Engineer: The target is a Bacteroidota 2-amino-4-hydroxy-6-hydroxymethyldihydropteridine pyrophosphokinase, an enzyme of folate synthesis.

Target sequence: MQVPKLQTLFLSLGSNLGNREENLNQAIQLIRQNISTNLSISNIYETEPWGNLNQAGFLNLILKIENSSFVPHDILEKIQKIENELGRVRVEKWGERCIDIDIIYYDDLIINDARLVIPHPFVQERKFVLVPLADVAPDWVHPILQKTTLQMLQDCPDNGWIKVYERL

The starting design is a 63-residue minibinder: MTIREQIRRIRREARRLAREYKRGRISEEEAIDAFKDVLAEAPFSLRWKFFFLSEFKKLLRAA

Predicted structure:
């Protein structure tokens, strides 16, 4: 006998190219359509440009999606389709897209294969994840590090600036 | 190759390129450009490729 397991999914969205706000809004709309309407959305934060090559900083947010029943690789596939639908612009040699969508957590699952790593291996390293994550899950415990979001933020080595862009 | 093995590969390449730079075999610009090629093949989003690149630049400029 099997009961459906409902899990909490955390996605990090970022955009630094084109109309950054519109890219985020369109990504959220596509996530509602293809993954779940049960969303909590962090504030939007701007971080300084990385890599010395971009004139605009990233806009970043976290989505907390409750009661997800998709398997993790289905989530990855859906994310990739959304990124492709929103298009790509060339950034450096990388040909990157208008929107970045990263899986941060899927409940307390630990996955590491050729396509997918959960939790994201660098959650503790960057304010662009930790600051918006604290809006929606300040006390969530990292399943490997055994630290809360607030504890990781306190210990974060990221010295870059971050500021609220839009309160949601 | 797992994503964590890819991270180890990227860091190994960063160290190799930094050694070539510090030995005077390539310029800083050549090292950065070569590392961007390493990242182009990696299965990471743009924000994380910039993270790796920032850490590499610190490695090149360390005493």
């Amino acid at each position: 006998m099997q009961v459906p397991k409902l899990q909490t999914l955390f996605l990090s969205l970022g955009s630094n190219l084109g109309n950054r706000e519109e890219n985020l809004n369109q990504a959220i709309q596509l996530i509602r359509q293809n993954i779940s309407t049960n969303l909590s959305i962090s504030n939007i934060y701007e971080t300084e440009p990385w890599g010395n090559l971009n004139q605009a900083g990233f806009l970043n947010l976290i989505l907390k999606i409750e009661n997800s029943s998709f398997v993790p690789h289905d989530i990855l596939e859906k994310i990739q389709k959304i990124e492709n639908e929103l298009g790509r612009v060339r950034v450096e040699k990388w040909g990157e897209r208008c929107i970045d969508i990263d899986i941060i957590y899927y409940d307390d699952l630990i996955i590491n294969d050729a396509r997918l790593v959960i939790p994201h291996p660098f959650v503790q390293e960057r304010k662009f994840v930790l600051v918006p994550l604290a809006d929606v899950a300040p006390d969530w415990v990292h399943p490997i590090l055994q630290k809360t979001t607030l504890q990781m933020l306190q210990d974060c080595p990221d010295n870059g600036w971050i500021k609220v862009y839009e309160r949601l | 190759m797992t994503i964590r093995e890819q991270i180890r590969r990227i860091r190994r390449e960063a160290r190799r390129l930094a050694r070539e730079y510090k030995r005077g075999r390539i310029s800083e610009e050549e090292a950065i450009d070569a590392f961007k090629d390493v990242l182009a093949e990696a299965p990471f989003s743009l924000r994380w490729k910039f993270f790796f690149l920032s850490e590499f630049k610190k490695l090149l400029r360390a005493a």

How does it sit?

Analyst: Its third helix inserts R47 beside the target's D100 and D102, while W48, F50, F51 and F52 meet aromatic target residues. Its second helix lies against the target's E92 to W94 loop, and its N-terminal end follows the target's N112 to V117. All structures and binding effects here are computed, not measured, and may be mistaken.

Engineer: The first trial swaps L46M and F50Y in the binder. Does that give better affinity than the start?

Analyst: Yes, better predicted affinity, so this becomes the parent, the design that further swaps build on. Y50 keeps its aromatic packing, and its hydroxyl adds hydrogen bonds to the target's Q55 and E96. M46 trades the target's V91 and W94 for E96 and R97. A ring with a polar tip plausibly suits this partly polar patch, but either swap could be responsible.

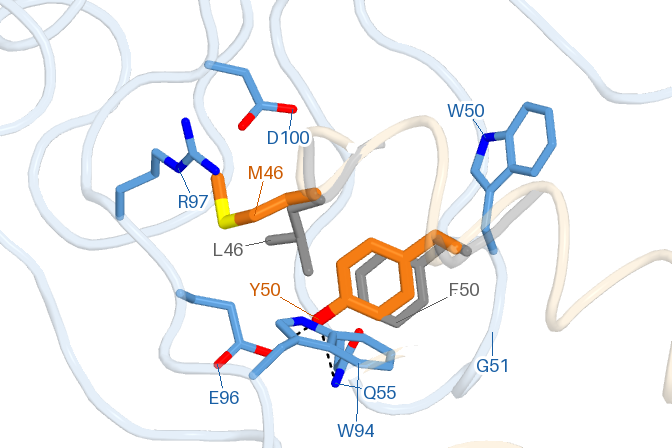
F50Y and L46M near the target's Q55, W94, E96 and R97, with old side chains gray, new ones orange and target residues blue. Throughout, dashed lines are the polar contacts of just the one model drawn; a bond that most other predictions lack is treated as absent in the text.

Engineer: Quick sanity check on I7T with K58R: gain, loss, or wash?

Analyst: A predicted loss. Binder I7 lies against the target's P121 and F122, whereas the smaller, more polar threonine reaches only F122. Position 58 has no lasting contact either way, so reduced hydrophobic coverage is the likelier cause.

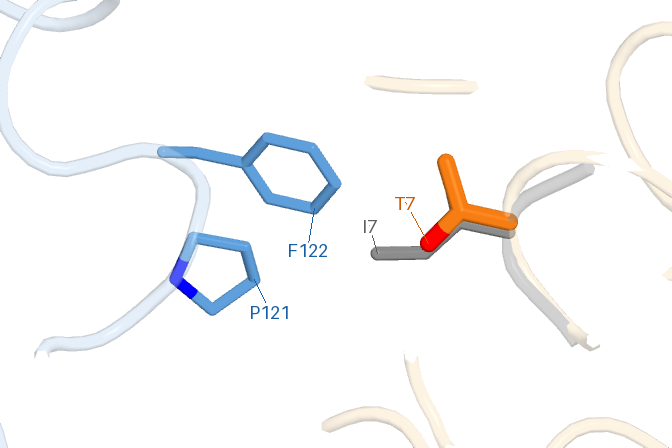
I7T beside the target's P121 and F122.

Engineer: Is I3Y with F51I a gain-of-affinity pair?

Analyst: No, it sharply reduces predicted affinity. Y3 shifts toward the target's H120 and P121, giving up the backbone hydrogen bond to D113, and binder residues 2 and 4 lose their hold on the target's N112. I51 keeps the target's R126 but leaves F122 and E125. Either disturbance could be costly.

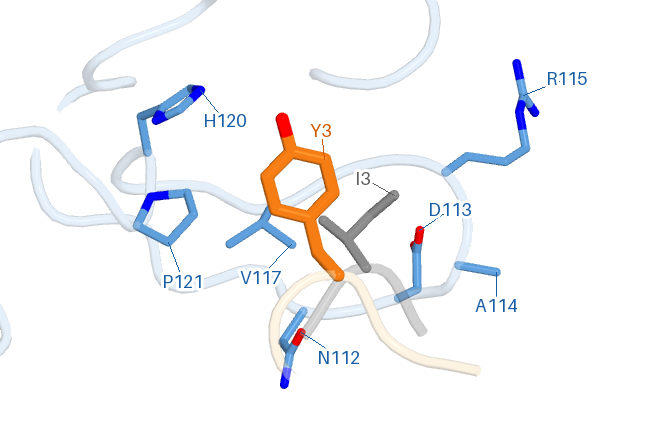
I3Y with the target's D113, V117, H120 and P121.

Engineer: Is the I3V, F52L variant worse at binding than the parent?

Analyst: No, it is predicted to be about equivalent, and the parent stays. V3 preserves the backbone bond to the target's D113 and most of the packing. L52 meets the target's F122 as phenylalanine does. Both sites appear to accept a smaller hydrophobic residue.

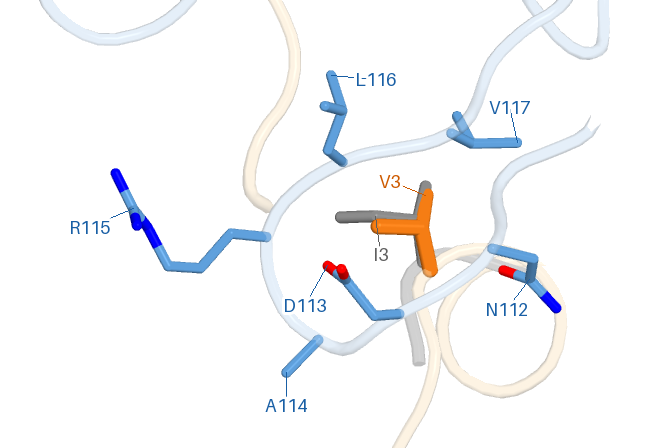
I3V along the target's N112 to V117.

Engineer: Does I3F with F44S give better affinity than the parent?

Analyst: No, much poorer predicted affinity. In this model F3 moves toward the target's P121 and loses the backbone bond to D113. Binder F44 only grazes the target's R97, and serine makes no stable contact, though removing that ring might also unsettle the binder's own loop. The causes can't be separated.

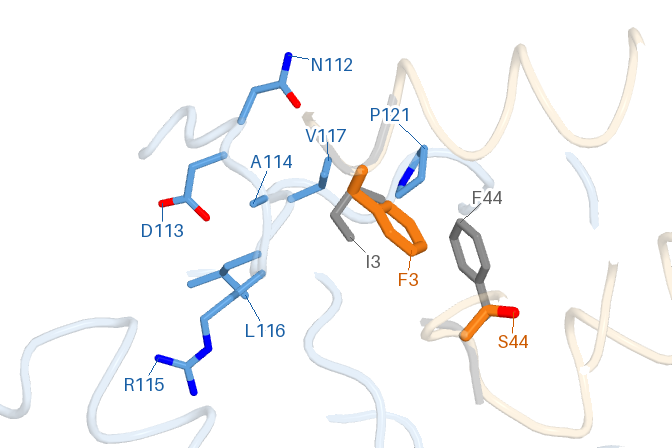
I3F and F44S, with the target's N112 to V117 and P121.

Engineer: R4L with W48M: gain, loss, or wash?

Analyst: A predicted gain, and the new parent. L4 keeps arginine's contacts with the target's N112 and V117, so the charge seems unnecessary. M48 still rests on the target's H120 and F122, but gives up tryptophan's hydrogen bonds and some packing. The contacts don't explain the gain, although a flexible side chain might seat more easily beside binder R47, which adds a hydrogen bond to the target's D100 backbone.

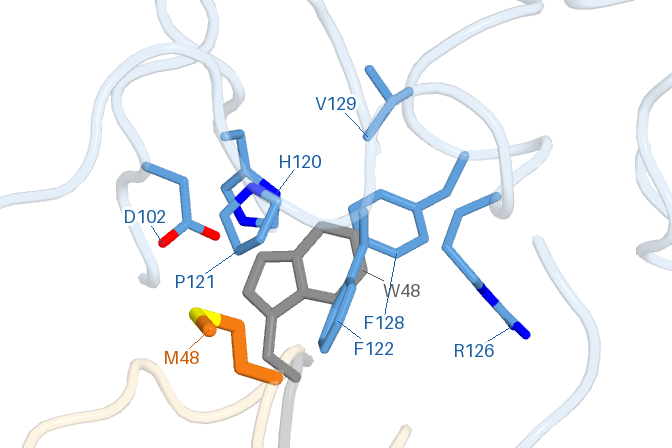
W48M near the target's D102, H120, F122 and F128.

Engineer: Is F51H with F52L a gain-of-affinity pair?

Analyst: Yes, predicted affinity improves, and both swaps carry forward. H51 keeps a flat ring against the target's W50, F122 and R126 while adding a hydrogen bond to E125. L52 still touches the target's F122. Since F52L was part of an earlier wash, histidine is the likelier contributor, though it is never tried alone.

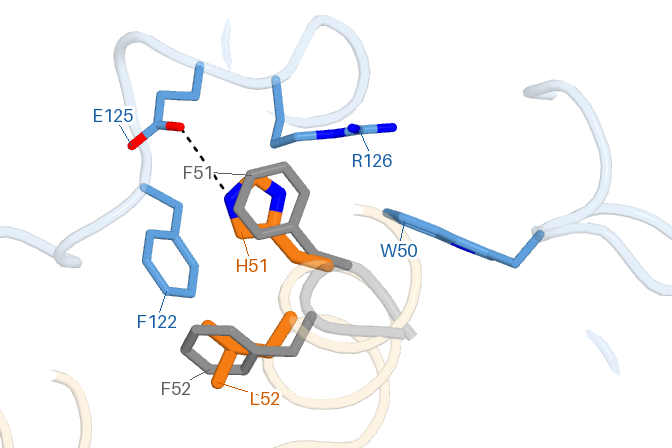
F51H and F52L with the target's W50, F122, E125 and R126.

Engineer: Is the M48F, K49L variant worse than the parent?

Analyst: Yes, it is predicted to be worse. F48 reaches the target's D102 and F128, as tryptophan did, and leaves P121. L49 lies against the target's W94 just as lysine does. A rigid ring at 48 may fit less comfortably than methionine, but losing the lysine could also matter.

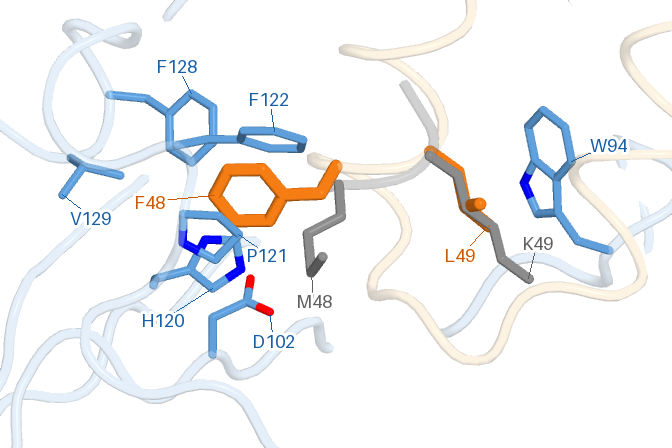
M48F and K49L near the target's W94, D102, F122 and F128.

Engineer: Does T2Y with I7L give better affinity than the parent?

Analyst: No, poorer predicted affinity. Y2 loses threonine's hydrogen bond to the target's N112, and binder I3 loses its backbone bond there too. L7, like T7 earlier, touches the target's F122 but misses P121, suggesting that isoleucine's shape matters as well as its greasiness.

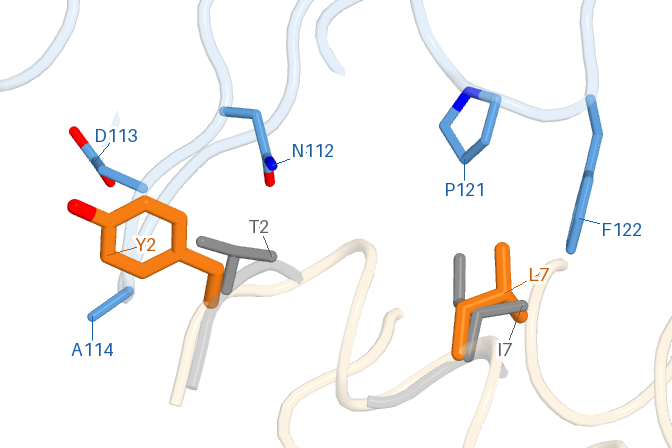
T2Y and I7L with the target's N112, D113, P121 and F122.

Engineer: Gain, loss, or wash for K36Q with R47K?

Analyst: A large predicted loss. K47 retains the salt bridges to the target's D100 and D102, but loses the hydrogen bonds to N60 and to the backbone of S12 and L13. Arginine's broad guanidinium can donate in several directions at once, so charge alone is probably insufficient. Q36 also forfeits a salt bridge to the target's E92.

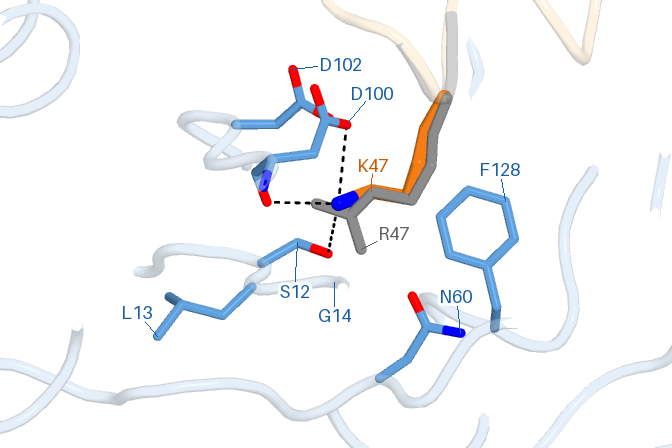
R47K among the target's S12, L13, N60, D100 and D102.

Engineer: Is I3F with M46I a gain-of-affinity pair?

Analyst: No, predicted affinity is essentially unchanged, so the parent stands. This time F3 keeps the backbone bonds to the target's N112 and D113. A ring can therefore fit, and the earlier losses may reflect displacement or the accompanying swaps. I46 leaves the target's F58 but holds the backbone bond to D100. Binder H51 loses its bond to the target's E125 without evident cost.

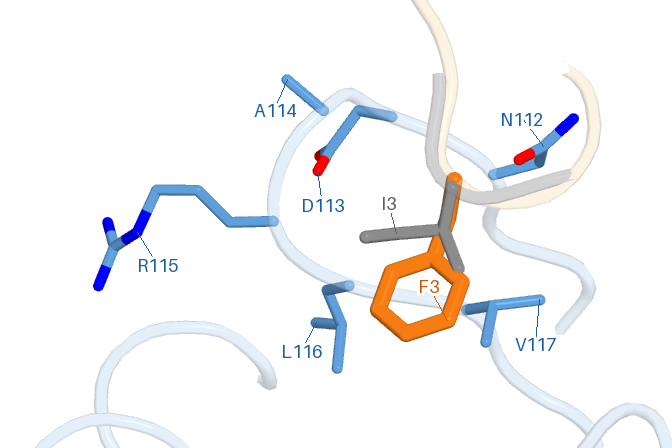
I3F against the target's N112 to V117.

Engineer: Is the M1A, I3M variant worse than the parent?

Analyst: No, it is modelled as equivalent and isn't kept. M3 reproduces isoleucine's backbone bonds and its packing along the target's A114 to V117. Binder residue 1 only brushes the target's A114 either way.

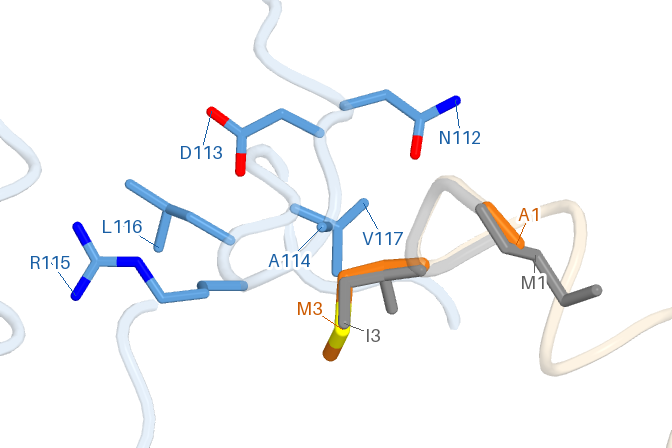
I3M and M1A beside the target's N112 to V117.

Engineer: Does R47H with Y50M give better affinity than the parent?

Analyst: No, far poorer predicted affinity. H47 hydrogen-bonds to the target's D100 and D102, but the salt bridges go, and it falls short of S12 and L13. M50 holds none of tyrosine's contacts with the target's W50, F58, W94 and E96. Two central anchors seem to weaken together.

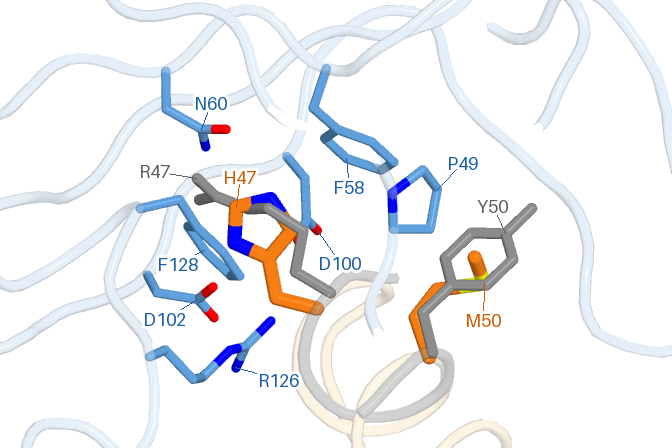
R47H and Y50M near the target's F58, N60, D100 and D102.

Engineer: And R47H with L52E: gain, loss, or wash?

Analyst: A large predicted loss. Binder Y50 is retained, yet H47, shorter than arginine and mostly neutral, again lacks the salt bridges and the reach to the target's S12 and L13. That strengthens the case for arginine. E52 also largely abandons the target's F122, whose ring offers a carboxylate little.

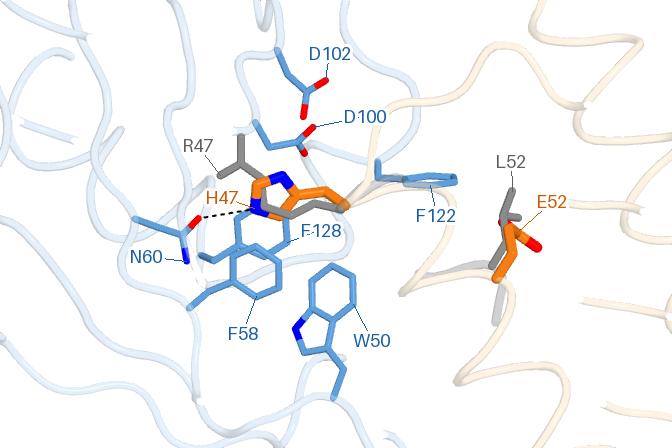
R47H and L52E with the target's N60, D100, D102 and F122.

Engineer: Is A40D with S54G a gain-of-affinity pair?

Analyst: No, predicted affinity falls steeply. D40 gains a salt bridge to the target's K93 and a hydrogen bond to W94, but binder D33 and D37 lose their bridges to that lysine. The new acid seems to compete with them. G54 loses contact with the target's W50, and glycine may also loosen the helix.

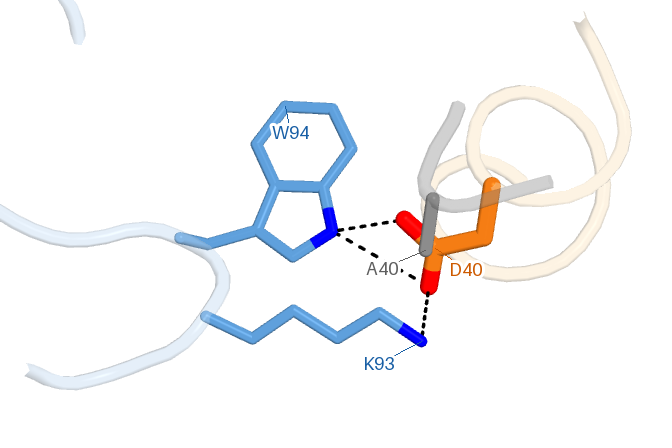
A40D beside the target's K93 and W94.

Engineer: Is the M46P, H51F variant worse than the parent?

Analyst: Yes, it is predicted to be much worse. Proline has no amide hydrogen, and the backbone bond from position 46 to the target's D100 disappears, as does binder R47's bond to the D100 backbone. F51 keeps its packing but cannot hydrogen-bond to the target's E125. That bond seemed dispensable in the I3F, M46I trial, so proline is the stronger suspect.

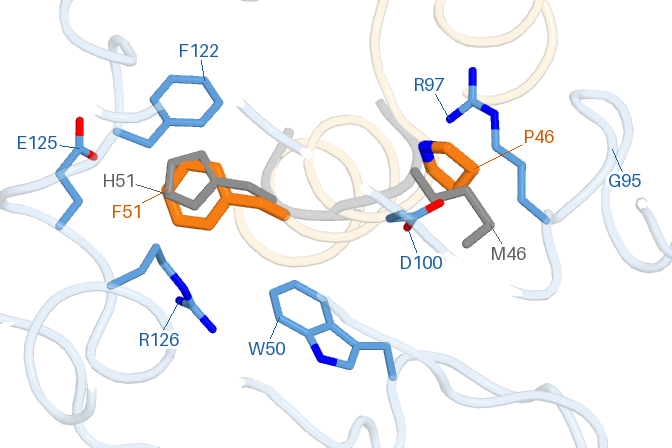
M46P and H51F with the target's R97, D100, F122 and E125.

Engineer: Does S45N with L53H give better affinity than the parent?

Analyst: No, poorer predicted affinity. N45 keeps the hydrogen bond to the target's D102 and adds contact with D100, while H53 loses leucine's light touch on W94. Those changes explain little. Binder D33 and A40 also lose contacts with the target's K93 and W94, so the effect may be indirect.

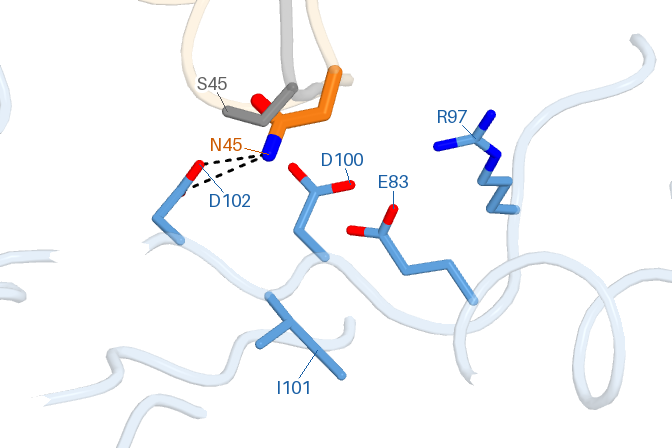
S45N near the target's R97, D100 and D102.

Engineer: Quick check on I3K with K49A: gain, loss, or wash?

Analyst: A predicted loss. K3 retains isoleucine's contacts, and A49 still touches the target's W94, so the cause is unclear. Lysine may be unwelcome near the target's R115, or alanine may cover the tryptophan less well. Both trials that remove binder K49 fare worse, though neither isolates it.

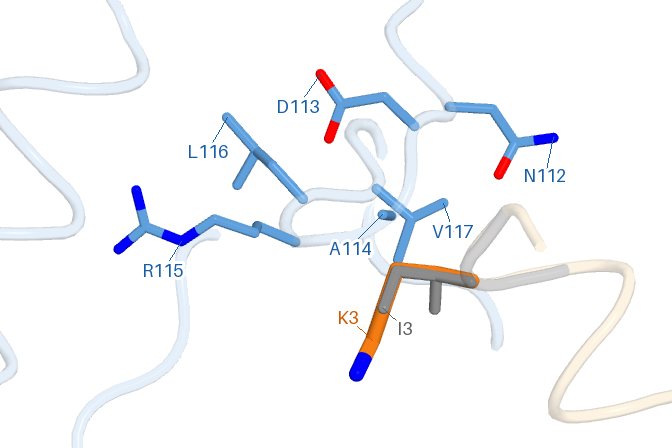
I3K along the target's N112 to V117.

Engineer: Is R11M with M46R a gain-of-affinity pair?

Analyst: No, it greatly reduces predicted affinity. R46 forms salt bridges with the target's E96 and D100, but loses the backbone bond to D100, as proline did. Binder D33 also lets go of the target's K93, and M11 loses arginine's faint contact with the target's F122 and E125. The new charge pairs apparently don't compensate.

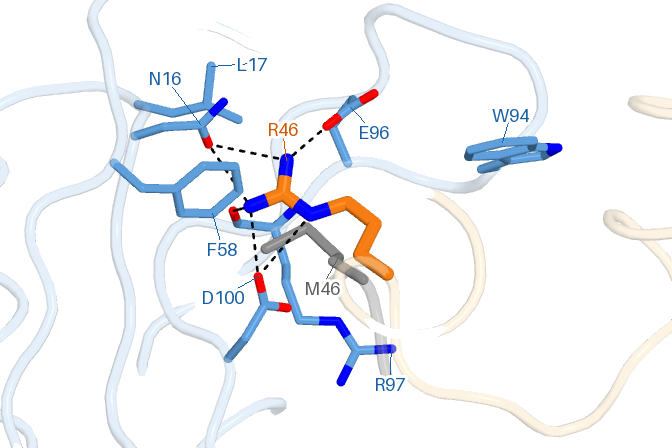
M46R among the target's N16, E96, R97 and D100.

Engineer: Which design comes out best overall?

Analyst: The parent from the F51H, F52L trial, which also carries R4L, L46M, W48M and F50Y. It is predicted to bind far better than the start, with a confidently modelled interface.

Its sequence: MTILEQIRRIRREARRLAREYKRGRISEEEAIDAFKDVLAEAPFSMRMKYHLLSEFKKLLRAA

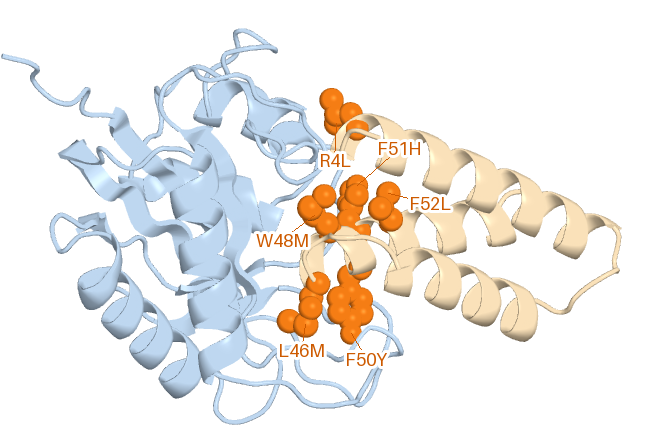
The final complex, with the target pale blue, the binder pale orange and side chains that differ from the start as orange spheres.

Engineer: So what does this target want from a binder?

Analyst: The predictions favor arginine at binder 47, pairing with the target's D100 and D102 and reaching S12, L13 and N60. Beside it, they favor a hydrophobic residue at 46 that keeps its backbone bond to the target's D100, and flexible methionine at 48. Against the target's aromatic patches, they favor rings with polar groups, tyrosine at 50 and histidine at 51, plus a hydrophobic residue at 52.

At the binder's N-terminal end, the best model has threonine at 2, leucine at 4 and isoleucine at 7. Position 3 accepts several hydrophobic residues, provided its backbone stays bonded to the target's D113. Around the target's E92 to W94 loop, the predictions favor keeping binder D33, K36, D37, A40 and K49.

They argue against lysine or histidine at 47, proline or arginine at 46, acids at 40 or 52, and new contacts that displace established ones. Because every trial pairs two swaps, each preference remains an inference.